Mutating a nanobody against a Bacillales folate pathway kinase

The nanobody covers a mixed surface on 2-amino-4-hydroxy-6-hydroxymethyldihydropteridine diphosphokinase from Bacillales. A helix and a strand supply a cluster of acidic side chains, and the surrounding loops present prolines, aromatic rings and more charged groups. All three CDR loops of the binder meet this surface, as does part of its framework. Every structure and effect described here comes from a prediction of the interface, with nothing measured experimentally.

Target sequence: MVQAYLGLGSNIGNRYKQLMQAIDILDHFDGIKVTQVSPIYETAPVGYTEQPQFLNLCVEINTQLTPRELLNCCLETEKQLHRVREVRWGPRTLDVDILLYGDDIIELDQLTIPHPRMTERAFVLIPLNDIASTKIEPHSKQTIGNLVKADDSVKKYKQ

Starting nanobody: QWQLVESGGGLVQAGGSLRLSCTASGFRVKYENMGWYRQTAGNEREWVAFIRYTGSTYYADSVEGRFTISRDNAKNTVYLQMNSLKPEDTAVYYCAAMDPGIGGPYEPQYWGQGTPVTVSS

The predicted pose of the binder on its target:
């Protein structure tokens, strides 16, 4: 049984509903149990004035799955909720990413854990800090609480 | 310093194929979301194809089924295979690198110089 953390983001359709459906799909996989869900945050996108803002949250899971098996569940969740809109800067979809898998550093083809940019992104660190402030990030050896910084562009979302 | 260099553009007849290459330096493409964009004269750049650092791929409606984005991490290179080319595919094609953050790409952070593609009737 390994404790892992996932990041979820959505910027198209009913963003709240997509996030809740994704959590439900994840929790129903054999070998995954969702144990904490962060508050939802809204972040303004860059480059478009009329596109919807992203909603982001993090989840804590307990899992018996290997990192590759967990990635496959994340990709399957994305596929079940997949919507593509053609916009100037790219697709607008639901994303489900592995942030942390225990204390492991994993470098495989198409599988990088910790997430390659999680420590640089307020919209990841802020919700992660709500549920994992004492968790140690294995590259920096710092807790999530020490890594997180205030960012006015990332605000709690009210349903 | 992050740099992206495109190659492989040129003149091709309708129905033909081209493969564009984008070689990165200063960073590893395996850790980034990467994309191809194109621009016609007098218009804004538009998205063509996108590959997530996880390997997931996405395509604009106008090219889906004809274009394939791929990545060779050992060569630090991203490709765009363009098949069944049409005159409306004529454009300058740009490679771009963007934040692999959760929620997909917002705006590319780095651009290549572009490689022109002309598709004749």
């Amino acid at each position: 049984m390994v404790q892992a953390y996932l990041g979820l983001g959505s910027n198209i359709g009913n963003r709240y509903k997509q996030l809740m459906q994704a959590i439900d799909i994840l929790d129903h996989f054999d070998g995954i149990k969702v144990t904490q869900v962060s508050p939802i945050y809204e972040t303004a996108p860059v480059g478009y004035t009329e596109q919807p803002q992203f909603l982001n949250l993090c989840v804590e899971i307990n899992t018996q799955l290997t990192p590759r098996e967990l990635l496959n569940c994340c990709l399957e969740t994305e596929k079940q909720l997949h919507r593509v809109r053609e916009v100037r800067w790219g697709p607008r979809t639901l994303d489900v990413d592995i942030l942390l898998y225990g204390d492991d550093i994993i470098e495989l083809d198409q599988l990088t854990i910790p997430h390659p940019r999680m420590t640089e992104r307020a919209f990841v660190l802020i919700p992660l800090n709500d549920i994992a402030s004492t968790k140690i990030e294995p590259h920096s050896k710092q807790t999530i609480g020490n890594l997180v910084k205030a960012d006015d562009s990332v605000k709690k979302y009210k349903q | 310093q992050w740099q992206l260099v495109e190659s492989g553009g040129g003149l091709v007849q309708a129905g033909g194929s081209l493969r564009l290459s984008c070689t990165a330096s200063g960073f590893r493409v395996k850790y980034e979301n990467m994309g191809w964009y194109r621009q016609t004269a007098g218009n804004e750049r538009e998205w063509v194809a996108f590959i997530r650092y996880t390997g997931s791929t996405y395509y604009a409606d106008s090219v889906e089924g004809r274009f394939t984005i791929s990545r060779d991490n050992a060569k630090n290179t991203v490709y765009l295979q363009m098949n069944s080319l049409k005159p409306e595919d004529t454009a300058v094609y740009y490679c771009a690198a963007m934040d692999p953050g959760i929620g997909g790409p917002y705006e590319p952070q780095y651009w290549g110089q572009g490689t022109p593609v002309t598709v004749s009737s």

Residues are numbered sequentially along each chain, without an antibody numbering scheme. Each mutant is made from and compared with the reference, the best design so far, which is initially the starting nanobody.

1. R52Y is strongly disfavored by the calculation. In the reference, Arg52 of CDR2 forms salt bridges with the target's acidic cluster of Glu78, Asp95 and Asp97. With tyrosine there, the binder cannot be placed reliably. A neutral ring presumably cannot replace a positive charge among these carboxylates, and Arg52 stays.

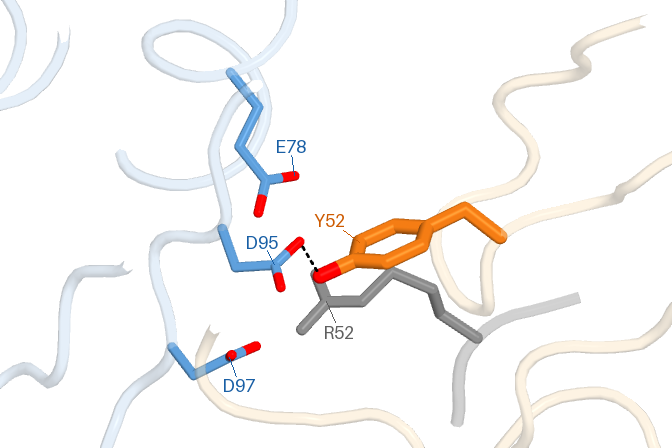
R52Y, with the old side chain in gray, the new one in orange, and target Glu78, Asp95 and Asp97 in blue. These views use one predicted model apiece and draw its polar contacts as dashes; the discussion ignores those that don't recur across predictions.

2. V29I with T54N performs about like the reference in silico. Position 29 of CDR1 makes no lasting target contact as either valine or isoleucine. In CDR2, Thr54 only grazes target Leu71, Leu75 and Gln110, whereas Asn54 rests against Leu71. The closer fit brings no evident benefit, and neither mutation is kept.

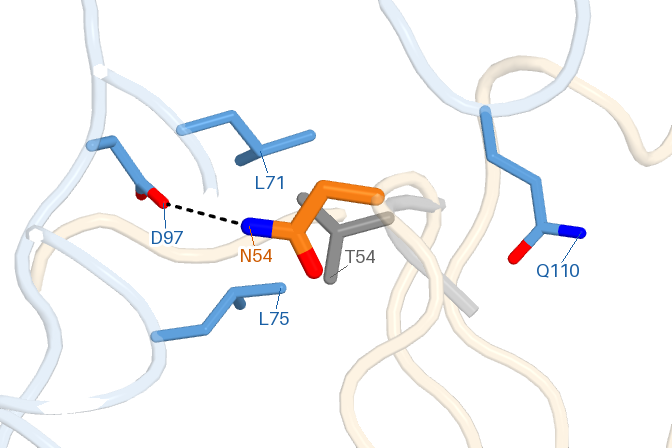
T54N beside target Leu71, Leu75, Asp97 and Gln110.

3. Together, Y31A, E32Q and R52K are expected to hurt. In CDR1, Ala31 loses the tyrosine's hydrogen bond to target Glu107 and its packing against Glu107, Thr112 and Pro116, while Gln32 gives up a salt bridge to target Arg117. Lys52 still pairs with the acidic cluster. This suggests that the cost lies in CDR1, although the mutations are not separated here. The reference stands.

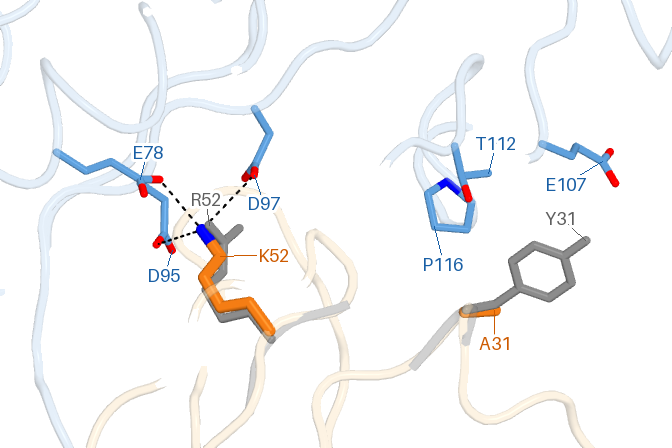
R52K and Y31A with target Glu78, Asp95, Asp97, Glu107, Thr112 and Pro116.

4. The calculation is essentially indifferent to I102T. Ile102 of CDR3 nestles against target Gly7, Leu8, Asp97, Leu99 and Val124, while the smaller, polar threonine makes only glancing contacts. Elsewhere, binder Asp61 gains a salt bridge to target Arg85. The isoleucine's hydrophobic packing appears dispensable, but the mutant is not adopted.

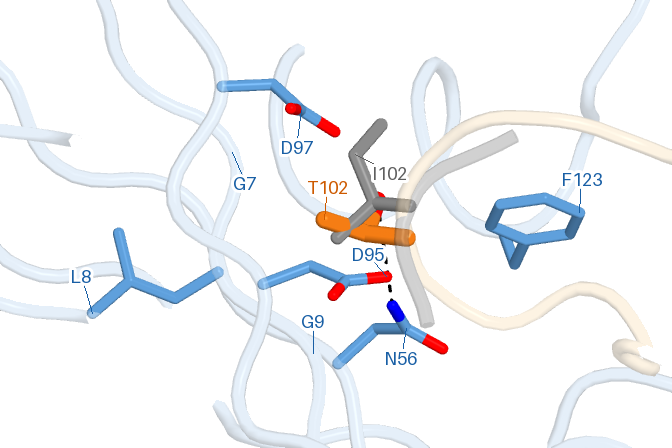
I102T among target Gly7, Leu8, Gly9, Asn56, Asp95, Asp97 and Phe123.

5. P100R outperforms the reference in silico. Pro100 of CDR3 lies against target Arg117 and makes a backbone hydrogen bond to His115; Arg100 merely brushes target Phe54 and Arg121. Its own contacts therefore do not explain the gain, which may come from adjustments around it. Binder Trp2 now meets Arg117, Tyr31 makes a backbone hydrogen bond to His115, and Tyr106 reaches target Thr93, though binder Tyr53 lets go of His115 and Pro116. This mutant becomes the reference.

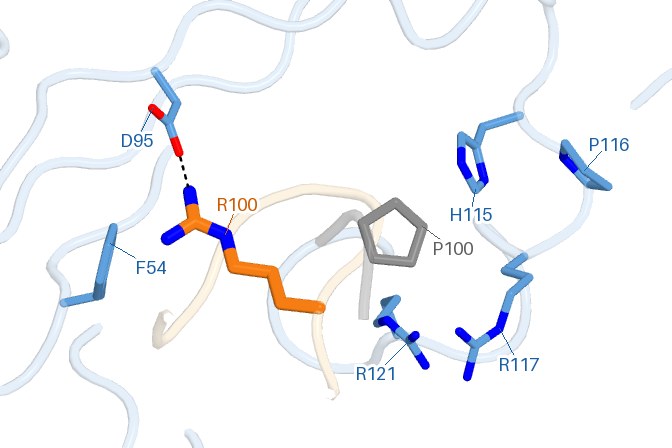
P100R with target Phe54, Asp95, His115, Pro116, Arg117 and Arg121.

6. The combination of Y58N, I102F and E107M underperforms in silico. Tyr58 of CDR2 covers target His82, Pro91 and Thr93, whereas Asn58 hardly reaches His82. In CDR3, Phe102 adds packing against target Gly7, Leu8 and Phe123, and binder position 107 moves from target Tyr48 to Trp89. Binder Phe50 also leaves Pro91, and Tyr106 loses its hydrogen bond to Thr93. Loosening around that patch may outweigh the new packing, but no single mutation can be blamed. None is kept.

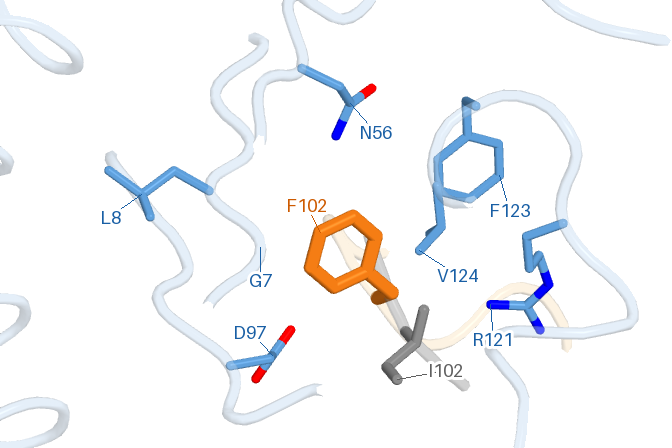
I102F among target Gly7, Leu8, Asp97, Phe123 and Val124.

7. R52L is expected to hurt badly. Leucine offers a hydrophobic branch where binder Arg52 pairs with target Glu78, Asp95 and Asp97, and no dependable model of the complex emerges. As with tyrosine, the likely problem is an acidic cluster left without its counter-charge. The reference is unchanged.

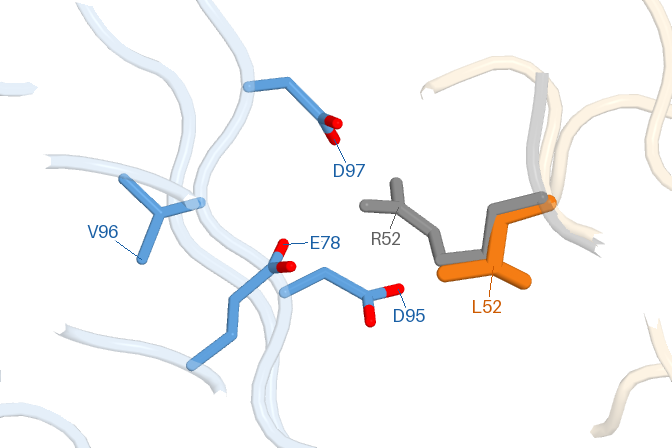
R52L laid onto the earlier design's pose, near target Glu78, Asp95, Val96 and Asp97.

8. The calculation disfavors G104E. Gly104 of CDR3 skims target Phe54, Asn56 and Phe123, and the glutamate finds no stable partner. The contacts of binder Trp2 with target Arg117 and binder Phe50 with target Pro91 disappear, although others form. Glycine may allow a loop shape that a large, charged side chain disturbs, and it is retained.

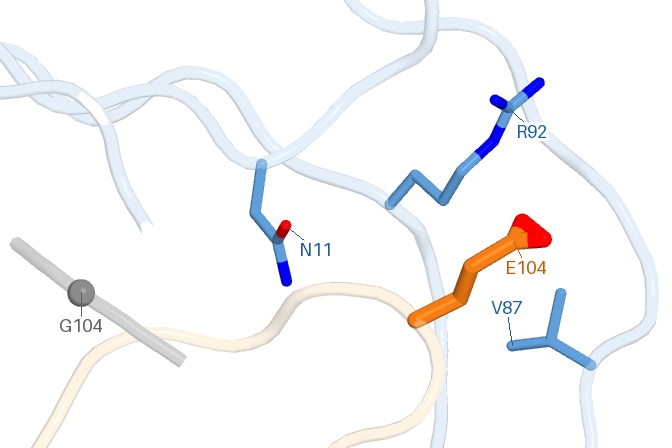
G104E, with the old binder laid onto the new pose, near target Asn11, Val87 and Arg92.

9. A mutant carrying Y31I, D99W and Y106L underperforms by a wide margin in silico. Ile31 keeps only target Pro116 among the tyrosine's partners. In CDR3, Trp99 leans on target Arg121 in place of a backbone hydrogen bond. Leu106 still touches target Pro91 but lacks the hydrogen bonds of Tyr106 to Thr93 and Asp95. Losing tyrosines that combine packing with polar bonding is a plausible cause, though each mutation's share is unknown. The mutant is dropped.

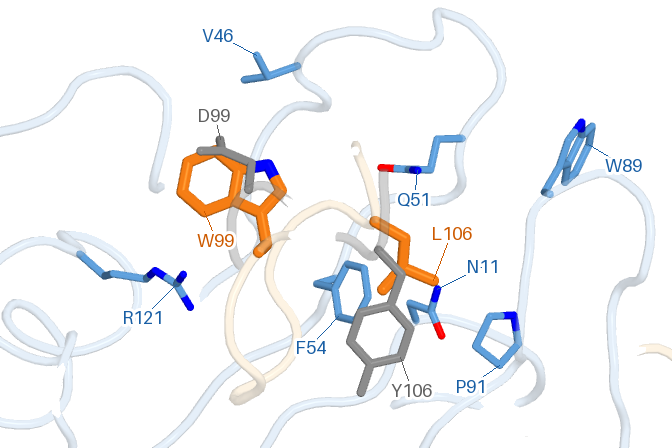
Y106L and D99W with target Gln51, Phe54, Trp89, Pro91 and Arg121.

10. R28T, T54N and Q109K are jointly favored by the calculation. Position 28 of CDR1 has no lasting contact before or after, and Asn54, like the threonine, touches the target only lightly. Lys109 of CDR3 replaces an unengaged glutamine and sits near target Arg117, normally an unfavorable pairing. These contacts do not account for the gain. The binder does shift, however: its Phe50 reaches target Thr93 and its Tyr53 regains His115 and Pro116, while its Trp2 leaves Arg117. The new seating may be what helps, and all three mutations enter the reference.

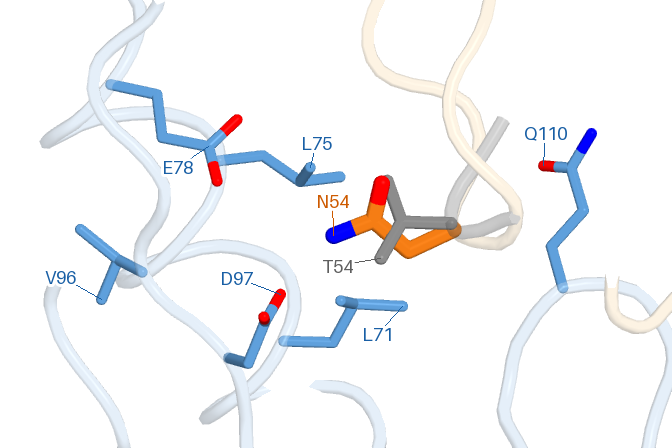
T54N with target Leu71, Leu75, Glu78, Val96, Asp97 and Gln110.

11. E32D, F50V and R52F in combination are expected to hurt severely. In the reference, binder Glu32 pairs with target Arg117, Phe50 of CDR2 lies over target Pro91 and Thr93, and Arg52 engages the acidic cluster. The mutant has no trustworthy placement. Removing the charge at 52 could be enough, judging from mutants 1 and 7, so little can be concluded about the other mutations. None carries forward.

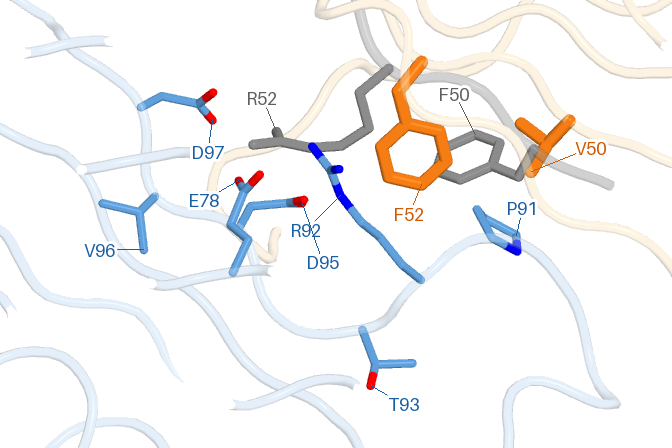
R52F and F50V with target Glu78, Pro91, Thr93, Asp95 and Asp97.

12. Y31L falls far short of the reference in silico. Leucine holds on to target Pro116 but loses Thr112 and the hydrogen bond to target Glu107. The neighboring binder Lys30 also loses its salt bridge to that glutamate. This mutation isolates position 31 and suggests that hydrophobic bulk is insufficient without the tyrosine's reach and hydroxyl. Tyr31 stays.

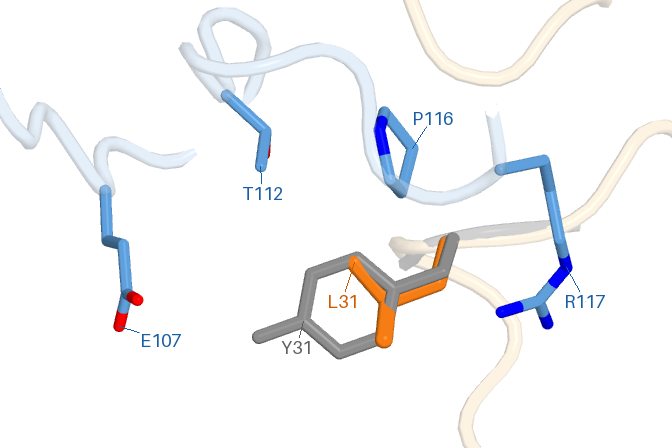
Y31L beside target Glu107, Thr112, Pro116 and Arg117.

13. The calculation heavily disfavors Y31N with E32H and S56L. In the reference, binder Tyr31 bonds to target Glu107, Glu32 pairs with target Arg117, and Ser56 of CDR2 hydrogen bonds to target Glu78. The mutant complex is too uncertain for new contacts to be read. The result fits the other replacements of Tyr31, though the accompanying mutations may add to the damage. The reference holds.

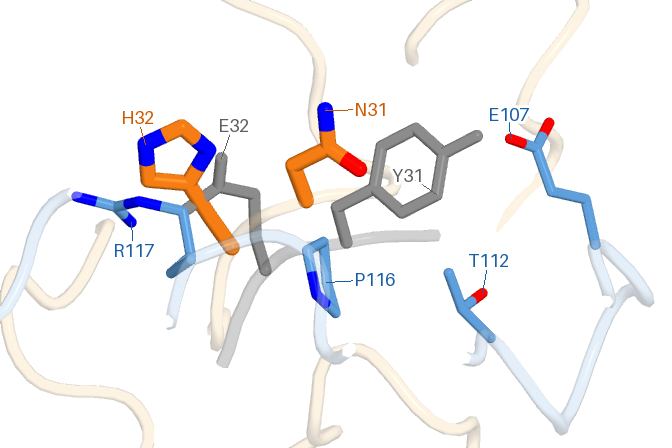
Y31N and E32H with target Glu107, Thr112, Pro116 and Arg117.

14. V29I plus I102D is expected to help. Position 29 again has no stable partner. Binder Ile102 by now lies against target Thr43 and Val46, and Asp102 gives up that packing while keeping the backbone hydrogen bond to Thr43. Elsewhere, binder Lys30 settles against target Glu107, and framework Arg71 against target Gln110. The neutral result of mutant 2, which includes V29I, hints that I102D matters more, but the background differs and the local contacts offer no clear reason. Both mutations join the reference.

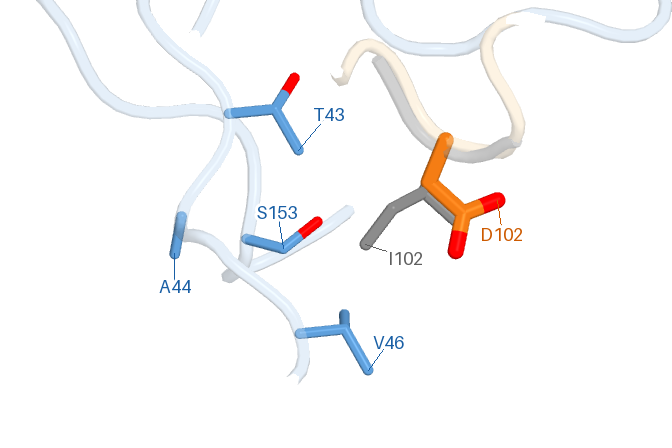
I102D near target Thr43, Ala44, Val46 and Ser153.

15. N54D greatly underperforms in silico. Binder Asn54 rests on target Leu71, and with aspartate the prediction finds no convincing arrangement. The two side chains are almost the same shape, which points to charge: a new carboxylate near target Glu78 and Asp97 is probably repelled. Asn54 is kept.

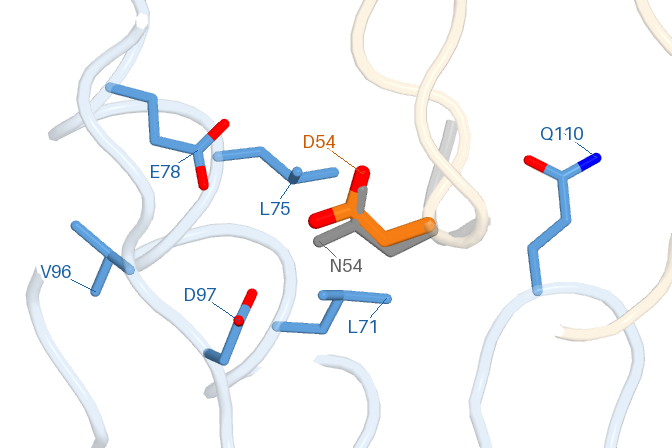
N54D laid onto the earlier design's pose, near target Leu71, Leu75, Glu78 and Asp97.

16. Y53G, G101A and P105G together are sharply disfavored by the calculation. Gly53 in CDR2 loses the tyrosine's hydrogen bond to target His115 and its packing on His115 and Pro116. In CDR3, Ala101 loses a faint contact with target Phe123, and Gly105 lacks the proline's fit against target Thr49 and Gln51. The new glycines probably loosen both loops as well as removing contact surface. The effects cannot be separated, and the mutant is dropped.

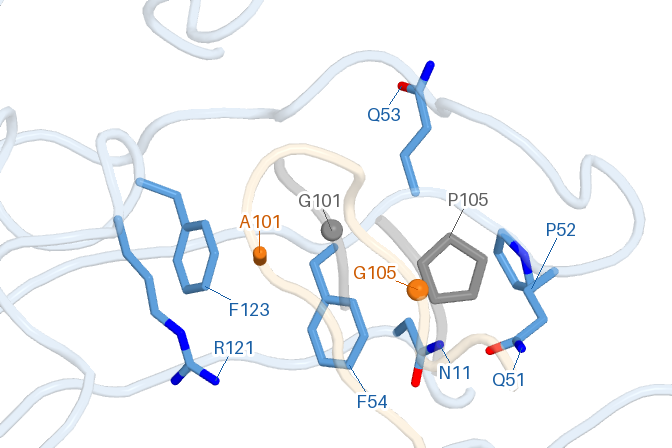
P105G and G101A with target Gln51, Pro52, Gln53, Phe54, Arg121 and Phe123.

17. N54S is expected to make little difference. Serine trades the asparagine's packing on target Leu71 for light contact with Leu71, Leu75 and Gln110. Threonine, asparagine and serine all seem acceptable here, which supports charge as the problem with aspartate. The reference keeps Asn54.

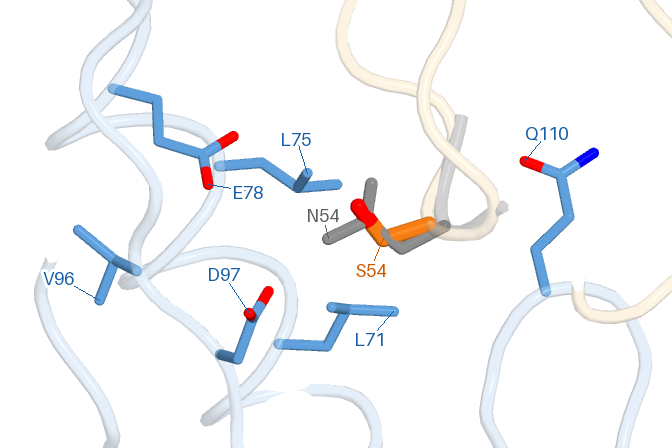
N54S beside target Leu71, Leu75, Glu78, Asp97 and Gln110.

18. Y58I comes out about level with the reference in silico. Isoleucine still meets target His82 but loses the tyrosine's packing on Thr93 and its hydrogen bonds to Glu78 and the backbone of Leu94. Those interactions apparently add little, so a well-connected residue in a model need not be an essential one. The mutation is not adopted.

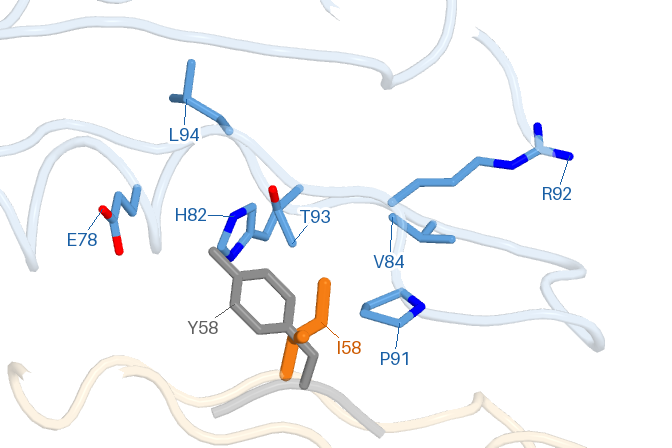
Y58I with target Glu78, His82, Pro91, Thr93 and Leu94.

The best design overall is mutant 14, which carries R28T, V29I, T54N, P100R, I102D and Q109K. It far outperforms the starting nanobody in silico, and its interface is predicted with confidence.

Final nanobody: QWQLVESGGGLVQAGGSLRLSCTASGFTIKYENMGWYRQTAGNEREWVAFIRYNGSTYYADSVEGRFTISRDNAKNTVYLQMNSLKPEDTAVYYCAAMDRGDGGPYEPKYWGQGTPVTVSS

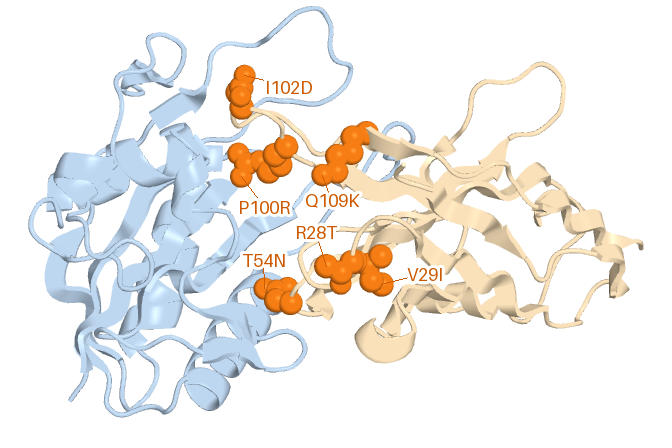
The whole final complex, with the target in pale blue, the binder in pale orange, and side chains that differ from the start as orange spheres.

Against this target, the predictions most clearly favor arginine at binder position 52, facing target Glu78, Asp95 and Asp97, and tyrosine at 31, bonding to target Glu107 while lying against Thr112 and Pro116. Single replacements at either position are very costly. Lysine at 52 preserves the modelled salt bridges, but appears only in a combination that underperforms. Binder Glu32, Phe50, Tyr53, Pro105 and Tyr106 also look worth keeping, as a partner for target Arg117 and as rings that cover the surrounding surface, though that evidence comes from combined mutations.

In CDR3, the calculation prefers arginine to proline at 100. In the final model, this arginine forms a salt bridge with target Asp95, hydrogen bonds to Asn56 and lies against Phe54 and Phe123. Binder position 102 need not be hydrophobic, 58 accepts isoleucine as well as tyrosine, and 54 takes small, neutral polar side chains. The predictions argue against an uncharged residue at 52, an aliphatic one at 31, aspartate at 54 beside the acidic cluster, and glutamate in place of Gly104.